# Fitting a helical minibinder to an acidic surface on a DUF4303 protein

This site on a DUF4303 domain-containing protein from Pseudoalteromonas mixed carboxylates with exposed aromatic and aliphatic side chains. The chemical problem was to cover the nonpolar surface without leaving the neighboring charges stripped of water and unpaired.

Target sequence: MSDLIDFDKLKSLVKDAVKTTFTNLQRIHQPDELLGYALCTDDSVMTLYHVAMTQQWLSQDDNTEFEFSPVEWDLSDRDVHFKGVATLLAARLELEDAKLYENYLEEIINPTFKAFVLALLELRQEGVFAKNVFLSVLSADPSEHMLELESAANRKLNSAELLNRFNDWHARFG

Starting binder, 77 residues with two helices: SDDELTDEEIYLLQAISEVSAKLRSAAEKERRYEKRLRANGGDDDDLKEKIEEAREAAEEYRAELDELRRALIRSRR

The predicted pose of the binder on its target:
Amino acid sequence: MSDLIDFDKLKSLVKDAVKTTFTNLQRIHQPDELLGYALCTDDSVMTLYHVAMTQQWLSQDDNTEFEFSPVEWDLSDRDVHFKGVATLLAARLELEDAKLYENYLEEIINPTFKAFVLALLELRQEGVFAKNVFLSVLSADPSEHMLELESAANRKLNSAELLNRFNDWHARFG
Amino acid sequence: SDDELTDEEIYLLQAISEVSAKLRSAAEKERRYEKRLRANGGDDDDLKEKIEEAREAAEEYRAELDELRRALIRSRR
Repeated sequence: MSDLIDFDKLKSLVKDAVKTTFTNLQRIHQPDELLGYALCTDDSVMTLYHVAMTQQWLSQDDNTEFEFSPVEWDLSDRDVHFKGVATLLAARLELEDAKLYENYLEEIINPTFKAFVLALLELRQEGVFAKNVFLSVLSADPSEHMLELESAANRKLNSAELLNRFNDWHARFG
Repeated sequence: SDDELTDEEIYLLQAISEVSAKLRSAAEKERRYEKRLRANGGDDDDLKEKIEEAREAAEEYRAELDELRRALIRSRR
């Protein structure tokens, strides 16, 4: 039953989508620099899209307070490269409706969120992202559990230097 | 056809993503205003009103997401 969602395939599809979208954004926005890339999902983790922001956007008045607030970033494309991911995620809706999973949080949500994080982590390890690009995975609703998953992802995906900047930002604006 | 999303499913998933972004933004706004209110010593009626507005918006978006999820389940393949 847990094999009905192939998390290795999910991670691979997310990696491909992230690499394509990030690379396209870099090309389209030259000579501007991307400073952030994040994956955003809902609290059931049945959707996925990306958001990004650039140095020029961040330098504009009133954008400083949103440096580490991905839902406020201005670059997004919800419908193009994540269609295969959406198809995989949608398959579990039939399983949820049939109540085939007793521990839905542990068997579906947590490993799905983990696949998103691992996709980003592997791409960082492969050198896709410059060192100063902040990476994050976000949910829609700030439940305590989801906030802990997001916090752990931030620590896993980002250098101590980026995390110190995030913490300073959070003290002022978060 | 089991491997592909219908037009209705695509629409609903896009709507879920859009409302999810609005919910997250409202929740972050609520926390920012609460932080400012504490810095003011808790005595700012305008900030109290903005906090309540952000909280109410978040509740409305949560309800909208529940409805969209139910609609998606009903439309499932």

All structures and binding effects here were computed, and none came from experiment. Every substitution was made in the binder, on the running best at the time.

## Design 1

With isoleucine 16 to serine and arginine 24 to alanine in the binder, predicted affinity fell sharply. Both sat on the first helix. Ile16 had packed against target Asp42 and Thr47, whereas serine only grazed Thr47. Alanine still touched target Val71 and Ala140, but lost the arginine's salt bridge to Glu150 and hydrogen bond to the Ser139 backbone. Either truncation could have been costly.

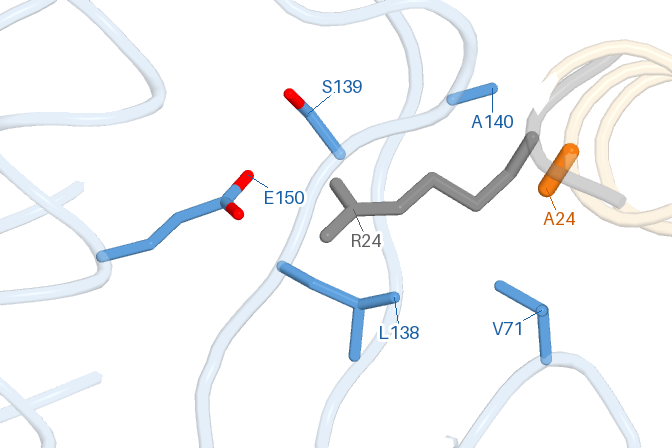
Arginine 24 to alanine near target Val71, Ser139 and Glu150, with the old side chain gray, the new one orange and target residues blue. Each close-up shows one of several predicted models, with close polar atoms joined by dashes; some don't hold up in repeat predictions, and the text doesn't count them.

## Design 2

The variant with serine 17 to alanine, serine 20 to valine, arginine 31 to alanine and arginine 77 to phenylalanine lost much of its predicted affinity. No reliable complex emerged. Binder Ser17, Ser20 and Arg31 had rested on target Tyr49, Asp42 and Pro142, respectively, while Arg77 had no steady partner. A branched valine may have crowded Asp42.

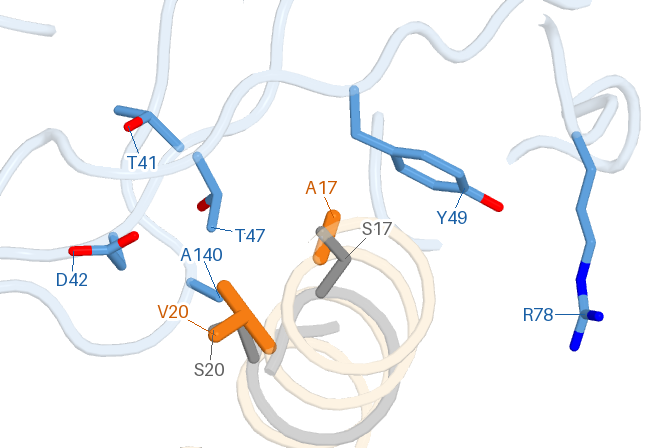
Serine 20 to valine and serine 17 to alanine near target Asp42, Thr47 and Tyr49.

## Design 3

Glutamate 18 to aspartate with alanine 21 to histidine was predicted to favor binding, and this became the running best. Glu18 had lacked a steady partner, but the shorter aspartate formed a salt bridge with target Arg78. Where alanine had hardly reached the target, histidine packed against Tyr49 and Val71 and hydrogen-bonded to Tyr49 and the Val71 backbone. A polar ring seemed well suited to a patch offering both kinds of contact, though the pair shared the credit.

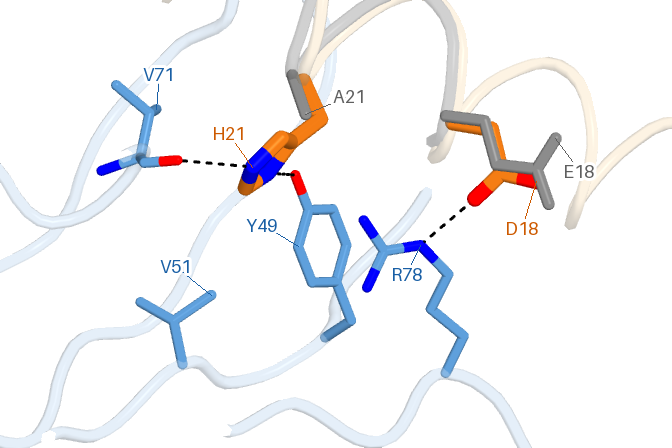
Alanine 21 to histidine and glutamate 18 to aspartate near target Tyr49, Val71 and Arg78.

## Design 4

The variant with aspartate 2 to serine and serine 17 to asparagine was one to drop, with weaker modelled binding. Ser2 only brushed target Thr87, and Asn17 still lay on Tyr49. However, binder Asp18 lost its salt bridge, His21 its packing on target Tyr49, and Ile16 its contact with target Asp42. The larger amide perhaps displaced its neighbors.

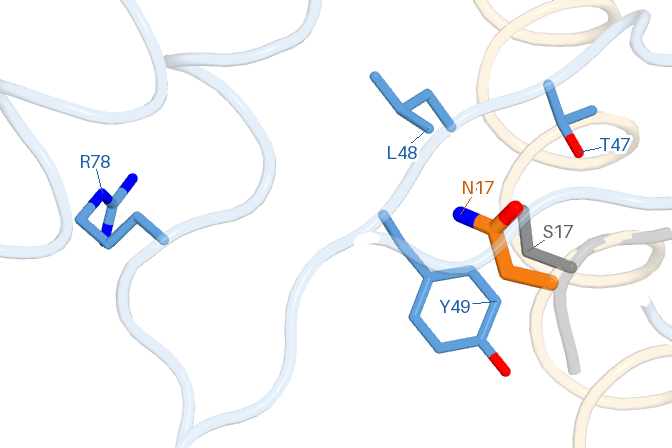
Serine 17 to asparagine near target Thr47, Tyr49 and Arg78.

## Design 5

Set against the running best, the variant with glutamate 8 to tyrosine and leucine 72 to tyrosine was indistinguishable in predicted binding and was not retained. Position 8 made no steady contact either way. On the second helix, position 72 exchanged target Leu93 for Met46, apparently an even trade of nonpolar packing.

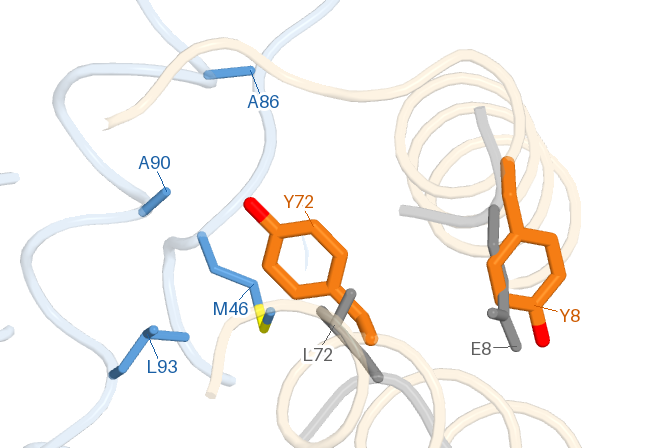
Leucine 72 to tyrosine and glutamate 8 to tyrosine, with target Met46 and Leu93.

## Design 6

When alanine 27 to isoleucine, glutamate 28 to valine, arginine 69 to glutamine and leucine 72 to tyrosine went in together, predicted affinity rose, giving a new running best. Ile27 added packing against target Asp141. Val28 surrendered a hydrogen bond to target Ser69 but removed an acid from the vicinity of Glu72, which now paired with binder Arg32.

Arg69 had formed a salt bridge with target Asp42 and a hydrogen bond with Ser44. Glutamine instead hydrogen-bonded to Asp42 and Asp43, still resting on Met46, so a neutral donor could evidently serve these acids. Tyr72 now spanned target Met46 and Leu93. No single substitution could be credited.

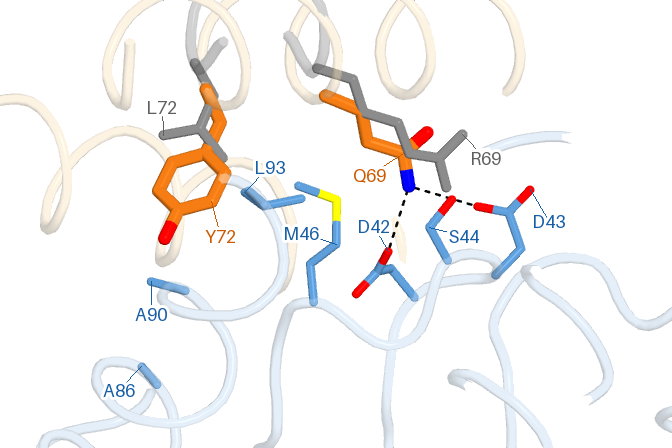
Arginine 69 to glutamine and leucine 72 to tyrosine near target Asp42, Asp43, Met46 and Leu93.

## Design 7

The variant with tyrosine 11 to arginine, arginine 31 to glutamine, arginine 36 to lysine and tyrosine 72 to phenylalanine kept about the same predicted affinity and was set aside. Positions 11 and 31 had little target contact, and Lys36 preserved the salt bridge to target Glu65. Phe72 held target Met46 and Leu93 and added Ala90, suggesting that the tyrosine hydroxyl was dispensable.

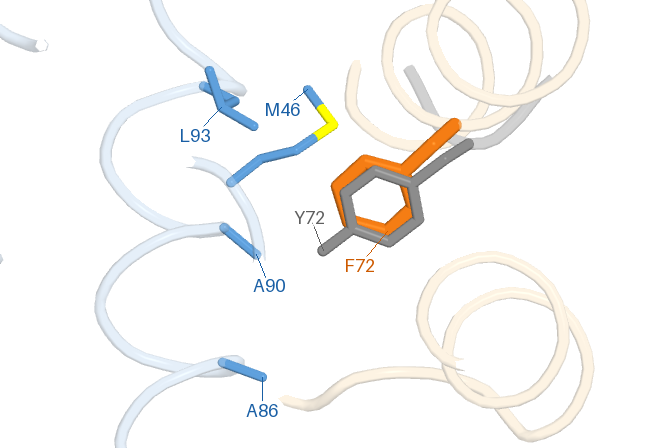
Tyrosine 72 to phenylalanine near target Met46, Ala90 and Leu93.

## Design 8

Combining arginine 24 to glutamate, valine 28 to lysine, lysine 29 to glycine and glutamine 69 to aspartate was strongly unfavorable for predicted binding. No dependable placement was found. Acids now stood where binder Arg24 had paired with target Glu150 and Gln69 with Asp42 and Asp43, making repulsion plausible. Glycine may also have weakened the helix.

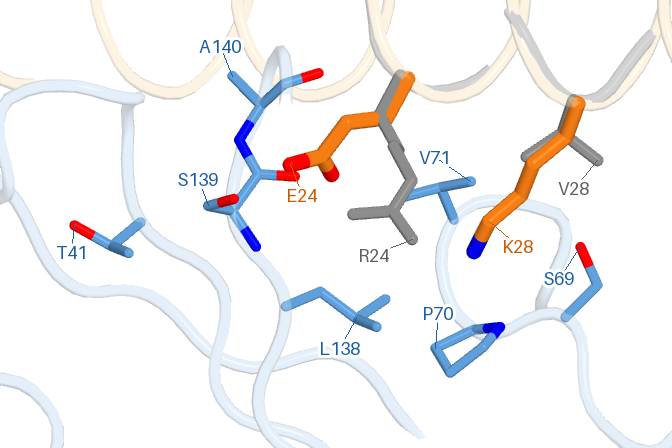
Arginine 24 to glutamate and valine 28 to lysine, laid onto the earlier design's pose near target Ser69, Val71 and Ala140.

## Design 9

The variant with aspartate 2 to serine and arginine 36 to lysine brought neither gain nor loss in modelled binding, so the running best stood. Position 2 had no stable partner, and lysine again paired with target Glu65. Since Ser2 was tolerated here, Asn17 became the likelier cause of the loss in design 4.

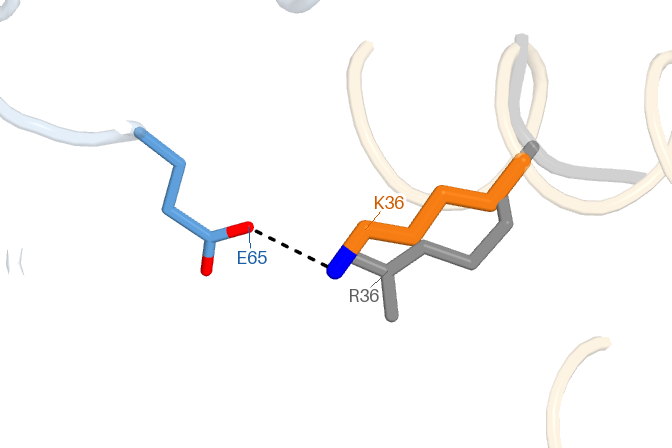
Arginine 36 to lysine beside target Glu65.

## Design 10

Compared with the running best, the variant with isoleucine 16 to asparagine, arginine 24 to alanine, arginine 32 to serine and arginine 36 to lysine was far inferior in predicted binding. Salt bridges to target Glu150, Glu72 and Glu65 all vanished, along with packing on Asp42 and Phe66. As in design 1, binder positions 16 and 24 changed together, leaving their separate costs unknown.

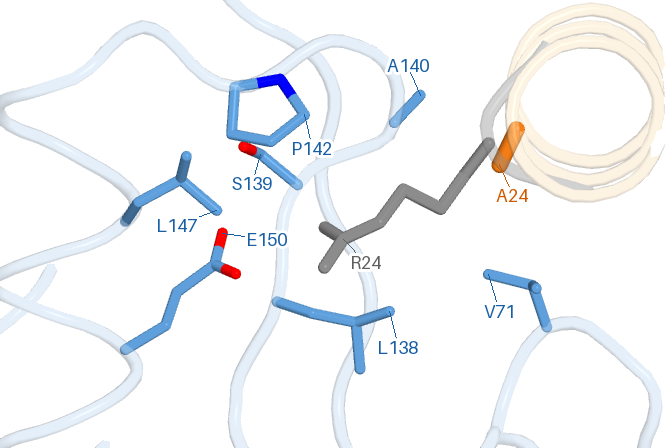
Arginine 24 to alanine near target Val71, Ser139, Pro142 and Glu150.

## Design 11

With aspartate 3 to glycine, glutamine 14 to histidine, lysine 29 to arginine and alanine 54 to glutamine, predicted affinity held, and none was carried forward. His14 packed on target Arg78 and Arg29 paired with Glu72, while Gly3 and Gln54 made no steady contact. The loss of binder Arg62's salt bridge to target Asp43 may have offset the additions.

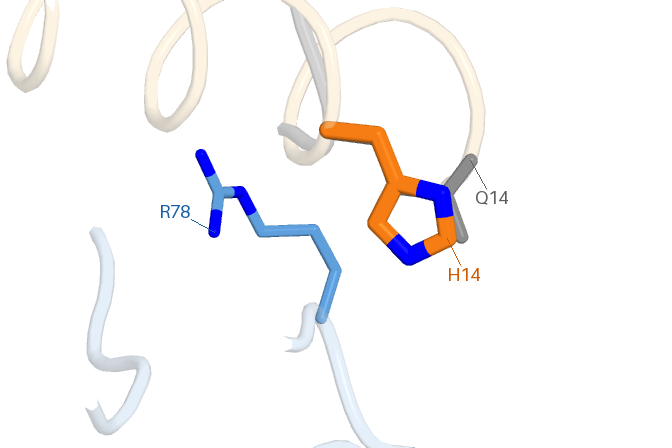
Glutamine 14 to histidine beside target Arg78.

## Design 12

The variant with isoleucine 10 to valine, histidine 21 to phenylalanine, leucine 23 to serine and arginine 32 to glutamine lost predicted affinity by a wide margin. Phe21 still packed on target Tyr49 and Val71 and reached Val51, but its ring could not reproduce histidine's hydrogen bonds. Ser23 abandoned target Ala140 and Asp141, Val10 withdrew from Lys83, and Gln32 lost the Glu72 salt bridge. The damage was probably cumulative.

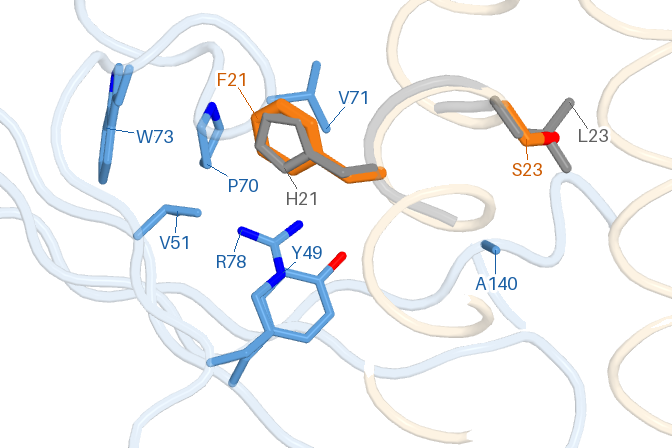
Histidine 21 to phenylalanine and leucine 23 to serine near target Tyr49, Val51, Val71 and Ala140.

## Design 13

Glutamate 4 to proline with arginine 32 to histidine was neutral for predicted binding and was not kept. Position 4 had no steady partner. His32 gave up target Glu72 but packed against Glu65, Phe66 and Phe173, hydrogen-bonding to the Phe173 backbone. Binder Ser25 and Lys29 took over target Glu72, which may explain the tolerance.

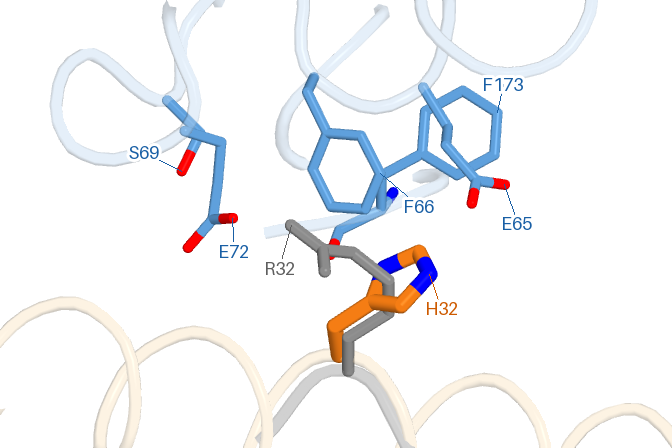
Arginine 32 to histidine near target Glu65, Phe66, Glu72 and Phe173.

## Design 14

The variant with aspartate 18 to glutamate, arginine 24 to phenylalanine, serine 25 to asparagine and isoleucine 73 to alanine was discarded, its modelled binding far weaker. It could not be placed with confidence. The original residues had engaged target Arg78, Glu150, Val71 and Met46, respectively. Phenylalanine offered bulk but no charge or side-chain donor, making it one likely contributor.

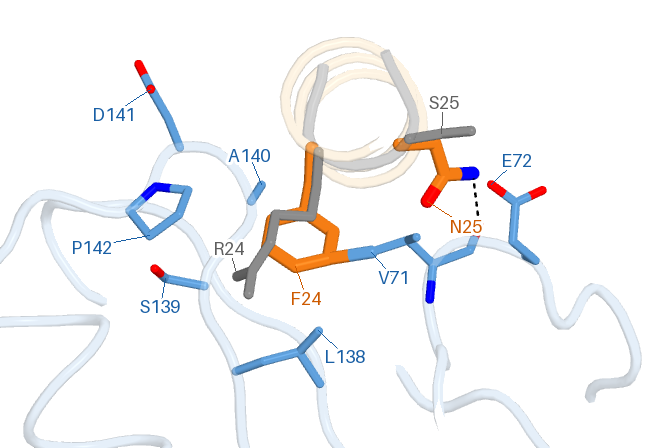
Arginine 24 to phenylalanine and serine 25 to asparagine near target Val71, Ser139 and Ala140.

## Design 15

Against the running best, the variant with leucine 5 to valine, isoleucine 10 to proline, arginine 24 to glutamate and isoleucine 73 to serine was predicted to bind far worse. Its position on the target was uncertain. Besides the charge reversal near target Glu150, it altered side chains that had covered Ala86, Thr87, Lys83 and Met46, and proline could have disrupted the first helix.

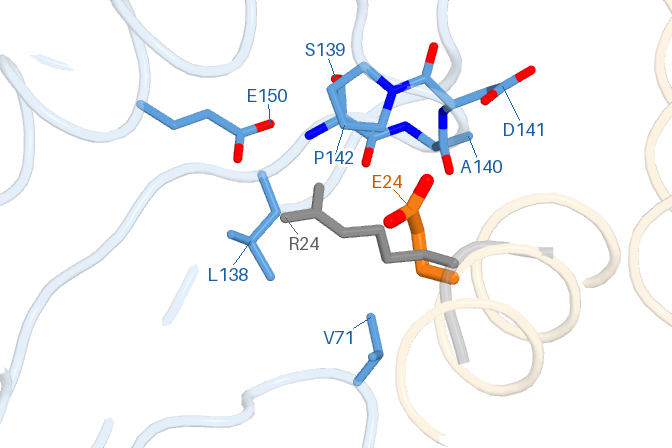
Arginine 24 to glutamate, laid onto the earlier design's pose near target Val71, Ser139 and Glu150.

## Design 16

When arginine 32 to histidine and arginine 36 to lysine went in, predicted affinity held, leaving the running best in place. His32 again lay against target Phe66 and Phe173, and both new residues engaged Glu65. Salt bridges to target Asp43 and Glu94 disappeared elsewhere, perhaps cancelling any benefit.

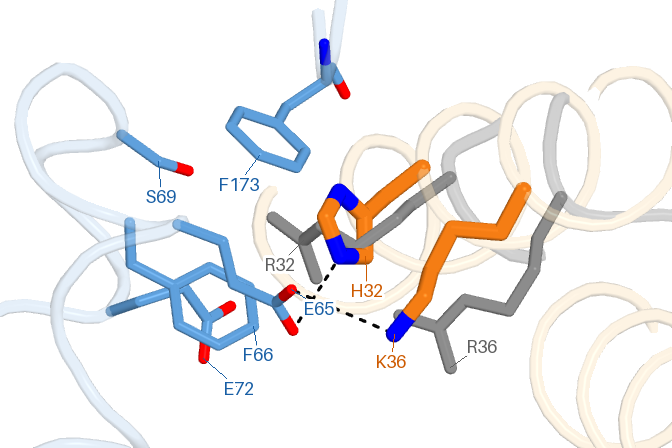
Arginine 32 to histidine and arginine 36 to lysine near target Glu65, Phe66 and Phe173.

## Design 17

The variant with aspartate 18 to leucine, leucine 65 to glutamate, glutamine 69 to valine and isoleucine 73 to glutamine suffered a large loss of predicted affinity. Leu18 could not pair with target Arg78, and Gln73 left Met46. Binder Glu65 brought negative charge close to target Asp42 and Asp43 just as Val69 withdrew their hydrogen bonds, probably a particularly costly combination.

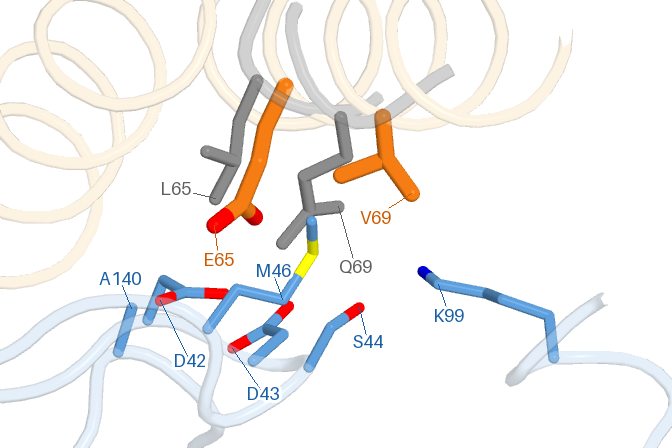
Glutamine 69 to valine and leucine 65 to glutamate near target Asp42, Asp43 and Met46.

## What the target wanted

Design 6 was the best overall, with a confidently modelled interface and better predicted binding than the start. It carried Asp18 and His21 from design 3, plus Ile27, Val28, Gln69 and Tyr72.

Final sequence: SDDELTDEEIYLLQAISDVSHKLRSAIVKERRYEKRLRANGGDDDDLKEKIEEAREAAEEYRAELDELQRAYIRSRR

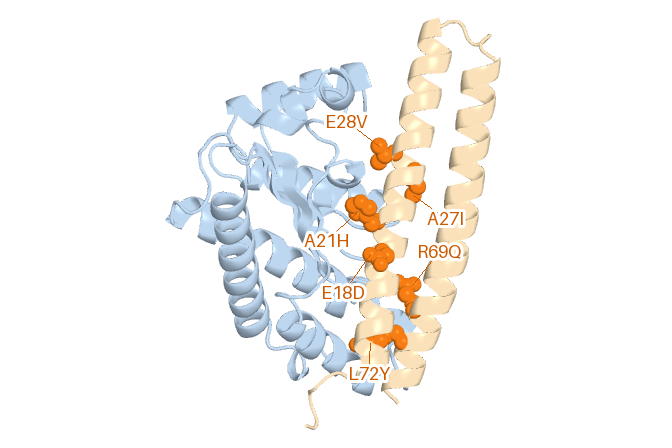
The final complex, with the target pale blue, the binder pale orange and side chains that differ from the start as orange spheres.

On the binder's first helix, the predictions favored Arg24 reaching target Glu150 and Ser139, Asp18 opposite Arg78, and His21 combining packing with hydrogen bonds at Tyr49 and Val71. Every design replacing Arg24 fared far worse, although each carried other substitutions. The models also favored aliphatic bulk at binder positions 16, 23 and 27 and small serines at 17 and 20, and accepted arginine or histidine at 32 and either arginine or lysine at 36.

On the second helix, they favored a hydrogen-bond donor at 69 for target Asp42 and Asp43, with an aromatic ring at 72 and isoleucine at 73 covering Met46. They argued against acids at binder positions 24, 65 and 69, against shrinking the nonpolar contacts, and against leaving the target's carboxylates without partners.